What does it take to hold a surface that is mostly small and polar, with positive charge at its edges and a loop that offers almost no side chains? That is the problem posed by one face of the fibronectin type-III domain of the human collagen alpha-1(XX) chain. Its strands present threonines and serines, a greasy patch at V33, and two arginines, R66 and R82. Beside them runs the loop S35-E36-G37-G38-H39, where two glycines leave mainly backbone to grip.

Target: PRHLGFSDVSHDAARVFWEGAPRPVRLVRVTYVSSEGGHSGQTEAPGNATSATLGPLSSSTTYTVRVTCLYPGGGSSTLTGRVTTKKA

The binder is a small helical protein of 90 residues. Helix 1 lies along the target's strands, with F21 against V33, T64, V65 and R66, and with D18 and E28 paired to R66 and R82. Helix 2 approaches the glycine loop through F44 and A47.

Starting design: MAKHKRKRRRRSRSDEEDEEFFFLAFMEFLRNNPRPSRGQMNNFLDAILKALDITVEELERMVRRLRRRYRGDREGDFLEKMIRLLRRRQ

Folding the sequences together gives this model.
Amino acid sequence: PRHLGFSDVSHDAARVFWEGAPRPVRLVRVTYVSSEGGHSGQTEAPGNATSATLGPLSSSTTYTVRVTCLYPGGGSSTLTGRVTTKKA
Amino acid sequence: MAKHKRKRRRRSRSDEEDEEFFFLAFMEFLRNNPRPSRGQMNNFLDAILKALDITVEELERMVRRLRRRYRGDREGDFLEKMIRLLRRRQ
């Protein structure tokens, strides 16, 4: 029931969104790696969040994005997707 | 005292998810950099280690599994080079 999607994609940012897990989530961590290599980033969101903003990003660049839900007491689950930024 | 789970390992769902992430990122890296330098490959591996929060040893094992699948292919050649780079860190 969880789905990873992207919206509001620009030349330097993107929004990633997902369906919340069917159980309480302590924290959501979003990580990404640039297709150019050598660049990665991460951001964190509250456990009840269902979206996050990625940025600043390079233009015309594909990012591999991973959303990880961290559960109380340990354990996690992930989704992976890709998004390509627009031309500047 | 505290019981430690030092039993034999099998691939977990987390291991498969990490491998999928690596492979998708690796394919995009090669598409963007068709002839990556040693430095570019090292920088990519650093980014992966940070993104997945795994050890060099764990990444090497993952890459070896993928290399086996792509033996004889261009991708396999670069995976082999990455294995060598990872071994130098250990």

Every structure and every binding effect here is computed, not measured, and only an experiment could confirm it. Each round tests mutations on the reference, the best design so far, which at first is the starting design.

Quick question: do A25S and R31T together make the binder hold the target better? No, predicted binding gets worse. A25 sits in helix 1 and packs against the target's T64; as serine it makes only slight contact with V33 and T64. R31, further along the helix, grazes T62, and its threonine replacement has no lasting contact at all. A likely reason is that serine's polar hydroxyl suits this close-packed spot less well than a plain methyl, though the two changes can't be separated. The reference stays as it is.

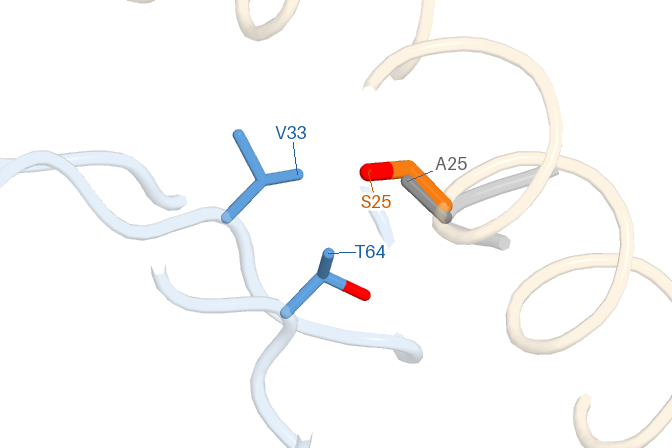
A25S in close-up, with the old side chain in gray, the new one in orange and the target's V33 and T64 in blue. Only one of the repeated predictions is pictured each time, with dashes for its possible hydrogen bonds; the description keeps to bonds found in a majority of the models.

Relative to the reference, is the variant with D18N and N32A a tighter or a looser binder? Tighter, by prediction. Both residues are in helix 1. D18 forms a salt bridge with the target's R66, and N18 replaces it with a hydrogen bond to the same arginine. N32 packs on S35 in the target's loop, and the smaller A32 still does. Perhaps alanine, with no polar group to satisfy, simply rests more easily against S35, but nothing here says which mutation helps. N18 and A32 both join the reference.

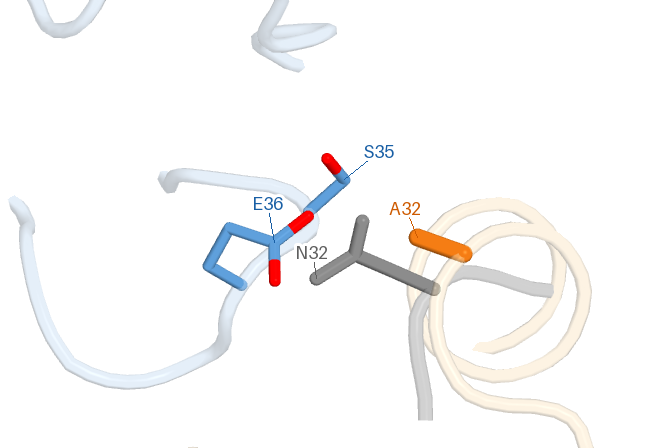
N32A in close-up, beside the target's S35 and E36.

Consider F21N with E28Y. Does the pair raise, lower or preserve binding? It lowers it, and the predicted loss is large. F21 is the aromatic residue of helix 1 that covers the target's V33, T64, V65 and R66. E28 packs on T62 and R82 and forms a salt bridge with R82. For the variant, the model finds no placement it can trust, so the new contacts are unknown. Still, asparagine is a small polar stand-in for a large greasy ring, and tyrosine can't supply the negative charge that R82 has been meeting. The reference is unchanged.

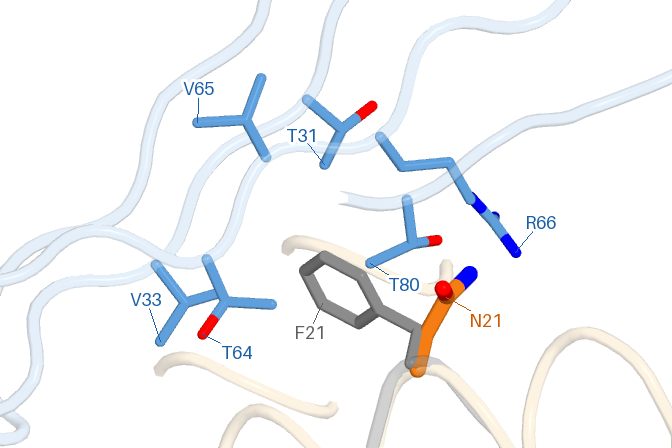
F21N laid onto the earlier design's pose, near the target's V33, T64, V65 and R66.

Judge R31K with K50N: does binding to the target drop? No, it is predicted to hold steady. In the current reference R31 hydrogen-bonds to the target's T62, and K31 loses that bond. Over in helix 2, K50 only grazes S40, whereas N50 hydrogen-bonds to it. The glycine loop also shifts partners: N43 now pairs backbone to backbone with G38 and A47 packs there, while F29 and F44 give up contacts with G37. Gains and losses may roughly cancel. With no predicted improvement, neither mutation is carried forward.

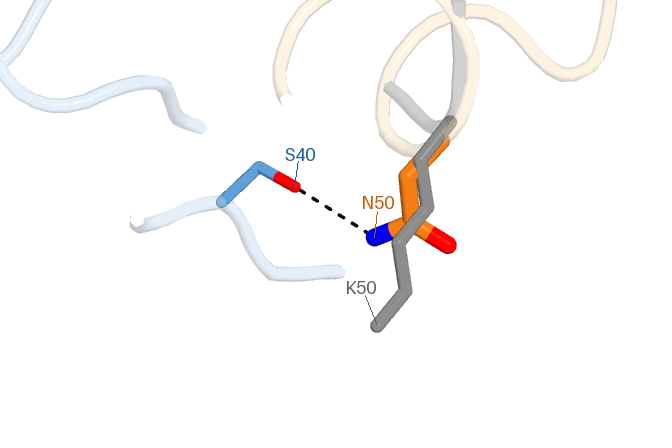
K50N in close-up, with the target's S40.

Give me a call on E17N plus E28K: keep, cut or indifferent? Cut; binding is predicted to fall a long way. E17, near the start of the helix 1 contact surface, packs on the target's T78, and E28 is the residue paired with R82. Again the variant has no reliable modelled pose, so we can't say where the new side chains go. The charge is suggestive, though: K28 would bring a positive group to a site where the target already has one. What E17N contributes stays hidden. The reference stands.

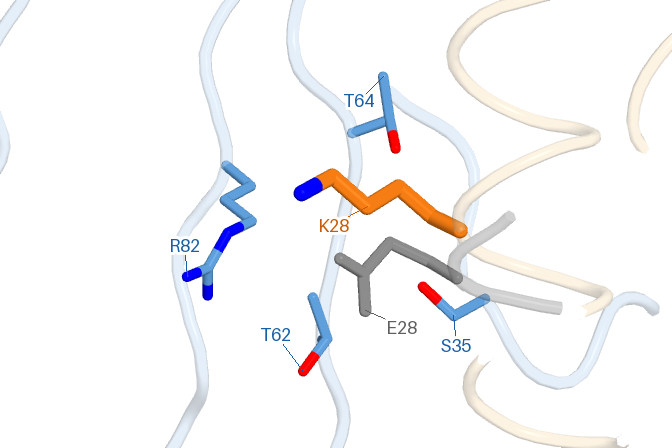
E28K in close-up, around the target's T62 and R82.

Quick question: does F21Y, again alongside E28K, improve binding? No, the prediction is much worse. Tyrosine keeps the aromatic ring of F21 and adds a hydroxyl, so this is a far gentler swap than asparagine. But the E28 salt bridge to the target's R82 is at stake here too, and the model can't settle on a dependable pose. The hydroxyl may sit poorly among V33, V65 and their neighbors, or K28 may do all the damage; the pair doesn't tell us. The reference doesn't move.

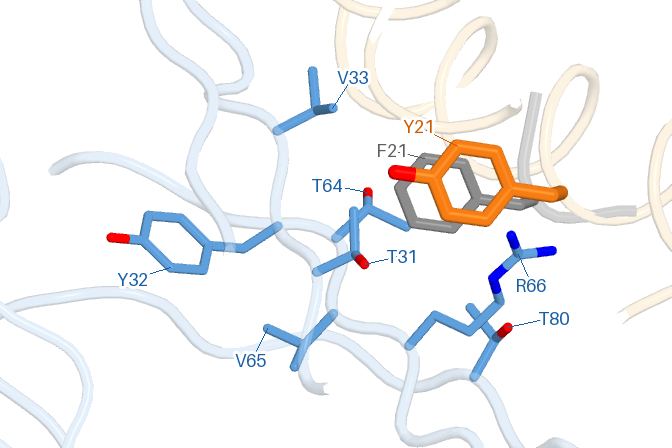
F21Y laid onto the earlier design's pose, near the target's V33, T64, V65 and R66.

Relative to the reference, is the variant with R13K and A32G tighter or looser? Looser, and by a large predicted margin. R13, early in helix 1, reaches the target with its side chain and hydrogen-bonds to the backbone of S76. K13 keeps only a faint touch on S77. At the other end of the contact surface, A32 packs on S35, while G32 has no side chain to do so and makes no stable contact. F21 also loses its packing on V65. Glycine tends to loosen a helix as well, which may add to the cost. Both mutations are dropped.

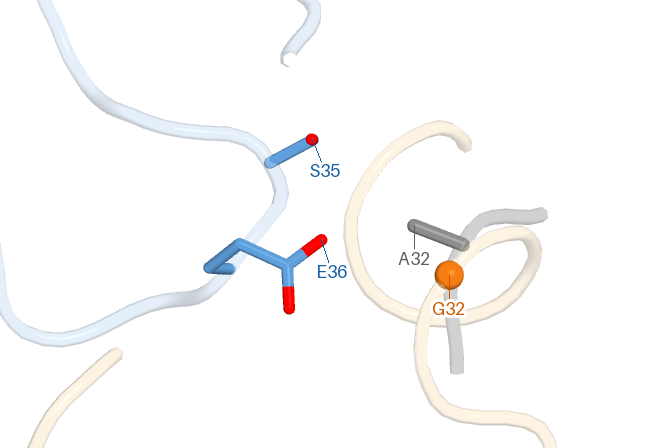
A32G in close-up, beside the target's S35 and E36.

Consider N18Q with A25K. Does binding go up, go down or stay put? Down, and steeply, according to the model. N18 hydrogen-bonds to the target's R66; glutamine offers the same kind of group on a longer arm. A25 packs closely on T64, and lysine there is both long and charged. No trustworthy pose emerges, so the new contacts can't be read. The bulk of K25 in a spot filled by a methyl is a plausible culprit, but not a proven one. The reference is kept.

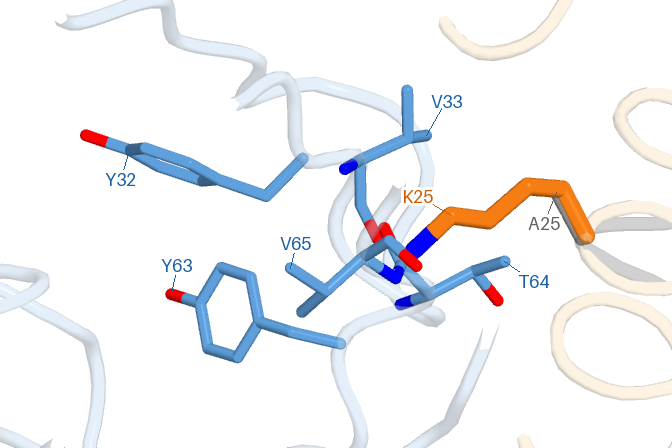
A25K laid onto the earlier design's pose, near the target's V33, T64 and V65.

Judge L24K with A25T: does binding to the target drop? Yes, and the predicted drop is large. L24, in helix 1, packs its greasy side chain on the target's T80. K24 makes only light contact with T64 and T80, perhaps because a charged chain gains little by lying against that surface. T25, by contrast, packs on both V33 and T64, which is more than A25 manages. Yet F21 loses V65 and R31 loses its hydrogen bond to T62. More contact at one position doesn't rescue the whole, and the reference remains.

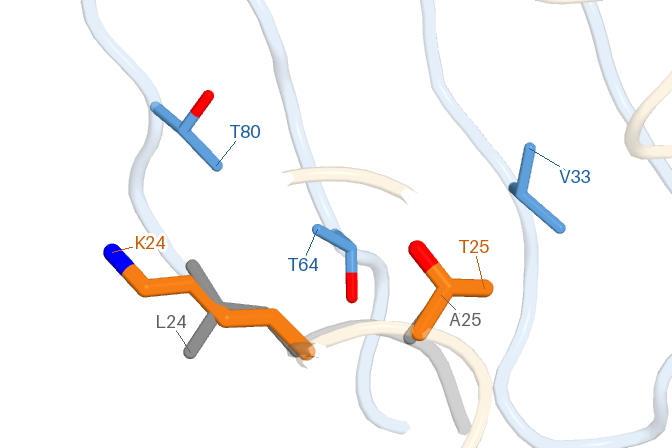
L24K and A25T in close-up, with the target's V33, T64 and T80.

Give me a call on N43D and F44L: keep, cut or indifferent? Indifferent; predicted binding is flat. Both residues sit in helix 2, over the glycine loop. N43 lightly touches G37 and G38, and D43 gains a backbone-to-backbone hydrogen bond with G38. F44 packs on G37 and pairs with it through the backbone; L44 keeps the packing but not the pairing. Leucine is still greasy, which may be enough against a bare glycine. The reference stays put.

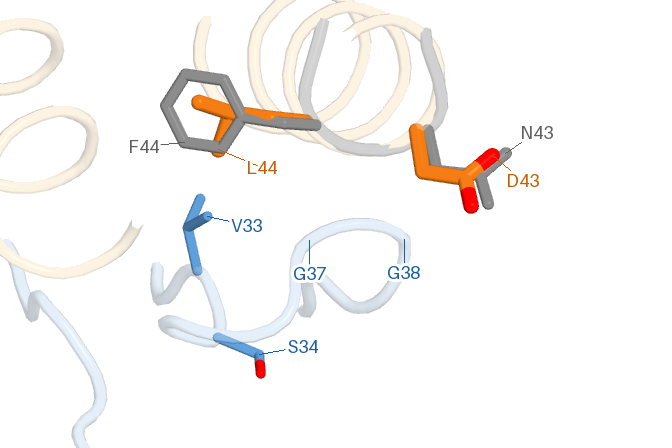
N43D and F44L in close-up, over the target's G37 and G38.

Quick question: do L24N and F44D help the binder hold on? No, predicted binding is far worse. N24 just brushes the target's T64 and T80, where L24 packs on T80. D44 still packs on G37 but loses the backbone pairing, and F21 again loses its contact with V65. Both mutations exchange a greasy side chain for a polar or charged one, which probably weakens the packing, though the share owed to each is unknown. Neither is adopted.

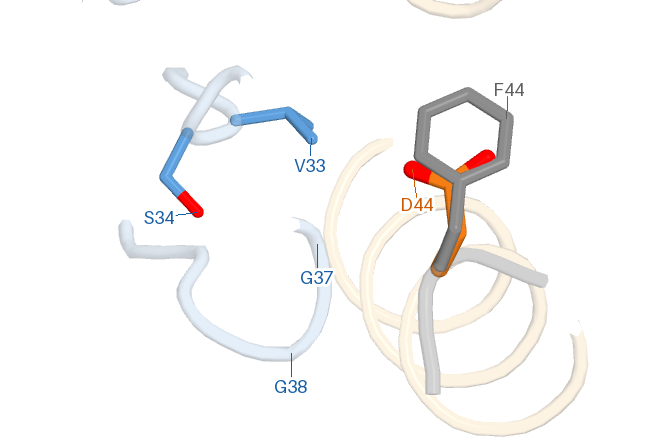
F44D in close-up, by the target's G37 and G38.

Relative to the reference, is the variant with R13N and A47Q tighter or looser? Looser, the model says. N13 is too short to keep R13's hydrogen bond to the backbone of S76, and it finds no steady partner. A47, in helix 2, lightly touches V33 and the loop. Q47 does much more: it packs on V33, S34, G37, H39 and S40, and its side chain hydrogen-bonds to the backbone of S34 and H39. F21, however, loses V65. So a richer set of loop contacts goes along with weaker predicted binding, and the contacts alone don't explain why. The reference holds.

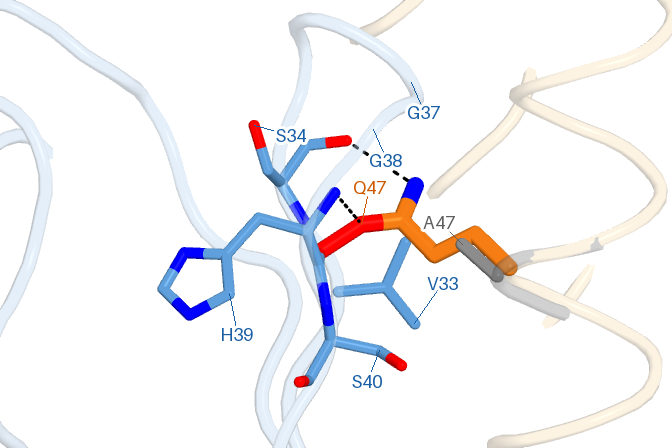
A47Q in close-up, among the target's V33, S34, G37, H39 and S40.

Consider N18W with N33K. Does the pair raise, lower or preserve binding? It lowers it, by prediction. W18 barely meets the target's R66, where N18 has a hydrogen bond. N33, in the loop after helix 1, hydrogen-bonds to the backbone of S35; K33 leaves that for packing and a salt bridge with E36. Elsewhere L52 gains packing on R66, but R31 loses T62 and sits near the like-charged R82. The new salt bridge, exposed to water, may be worth less than what is given up. The reference is unchanged.

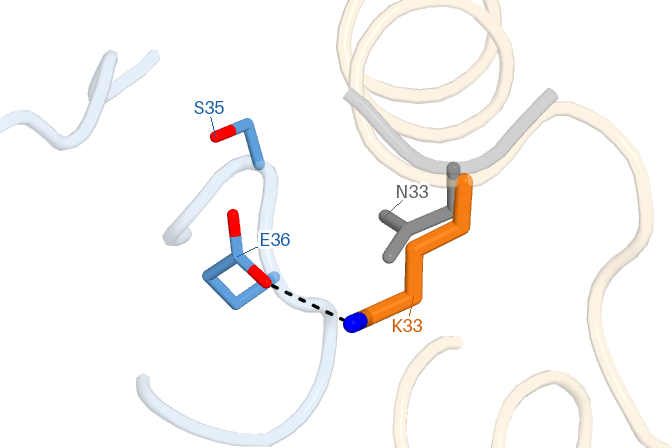
N33K in close-up, with the target's S35 and E36.

Judge R13E with A51M: does binding to the target drop? Yes, and the computed loss is large. E13 makes no lasting contact, so the hydrogen bond to the backbone of S76 goes. A51, in helix 2, only grazes T31, V33 and S40, while M51 packs firmly on all three. F21 gives up V65 once more. The added bulk of methionine may disturb the fit around it, but R13E could equally be to blame. Both are set aside.

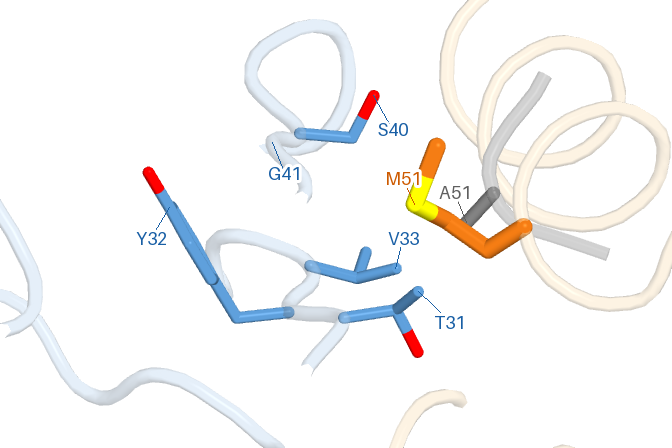
A51M in close-up, against the target's T31, V33 and S40.

Give me a call on E17Q with K50N: keep, cut or indifferent? Keep; binding is predicted to improve. Q17 still packs on the target's T78, and now its side chain hydrogen-bonds to S76 while its backbone bonds to R66. N50 hydrogen-bonds to S40, which K50 merely grazes. F21 spreads onto T31 and Y32, and N43 pairs with the backbone of G38, although F29 loses E36 and G37 and F44 loses its backbone bond to G37. Neutral glutamine may suit the polar serine and threonine here better than a charged glutamate. K50N is flat when paired with R31K, which hints at Q17 without proving it. Q17 and N50 join N18 and A32 in the reference.

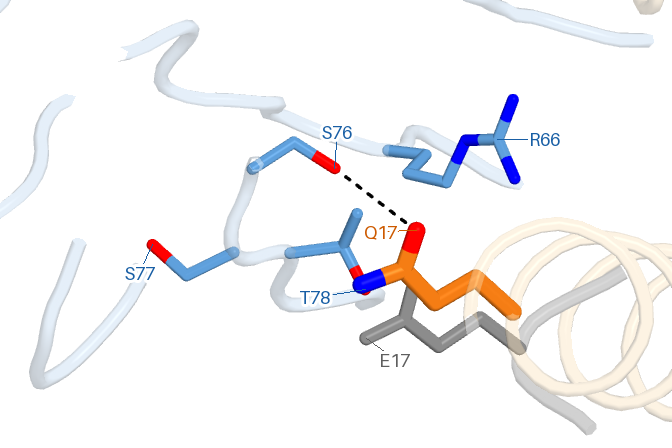
E17Q in close-up, with the target's R66, S76 and T78.

Quick question: do N18A and F29E make the binder grip better? No, the predicted result is much worse. A18 hardly touches R66 and can't replace the hydrogen bond from N18. F29, near the end of helix 1, lightly touches S35 and E36; E29 packs on S35. Around it, A32 loses its packing on S35, N33 its bond to the S35 backbone, and R31 its bond to T62. A negative charge beside the target's E36 may push this end away. The reference stays.

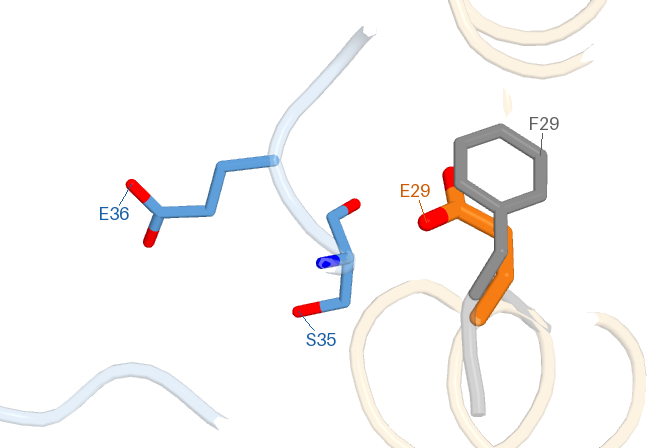
F29E in close-up, beside the target's S35 and E36.

Relative to the reference, is the variant with N18D and A47S tighter or looser? Neither; predicted affinity matches. D18 brings back the salt bridge with R66 in place of the hydrogen bond, so the arginine is answered either way. S47 keeps the backbone bond to S40 and adds side-chain hydrogen bonds to the backbone of G38 and H39, while F44 loses its packing on G37. These changes may offset one another. Nothing is carried forward.

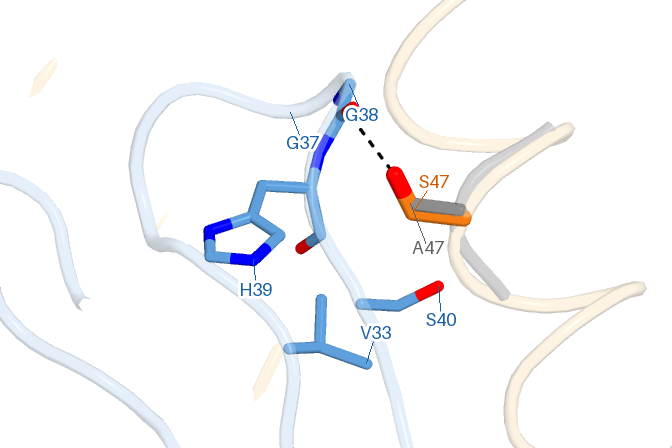
A47S in close-up, with the target's G38, H39 and S40.

The best design overall is therefore the one that gains E17Q and K50N on top of D18N and N32A. It is predicted to bind far better than the starting design, and the model is confident of its interface.

Final design: MAKHKRKRRRRSRSDEQNEEFFFLAFMEFLRANPRPSRGQMNNFLDAILNALDITVEELERMVRRLRRRYRGDREGDFLEKMIRLLRRRQ

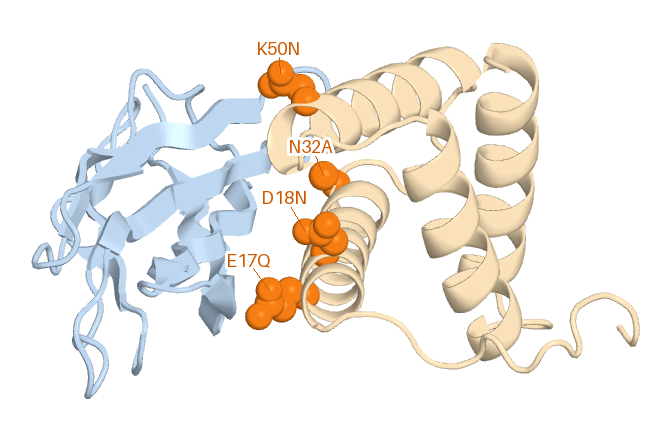
The whole final complex, with the target in pale blue, the binder in pale orange and the side chains that differ from the start as orange spheres.

So what does this target want from a binder? The predictions favor a greasy, well-packed center on helix 1. F21 covers V33 and the strand residues around it, and L24 packs on T80; every variant that changes either one is predicted to be far worse, though always with a second mutation present. A25 should stay small and nonpolar, since serine, threonine and lysine all appear in weaker variants, again never alone.

Around that center, the target's arginines want partners. E28 should keep its negative charge for R82, and position 18 should offer R66 either a hydrogen bond or a salt bridge, with asparagine and aspartate the two that hold up. R13 seems worth keeping for its reach to the S76 backbone, and a neutral, polar glutamine at position 17 suits S76 and T78.

At the glycine loop, the predictions favor a small alanine at position 32, N33 for the S35 backbone, and a greasy side chain at 44. Alanine or serine serves at 47, and N50 can bond to S40. Be wary of lysine near R82, of acid near E36, and of bulk added just to gain contacts: Q47 and M51 both touch more of the target, yet both belong to variants predicted to bind worse.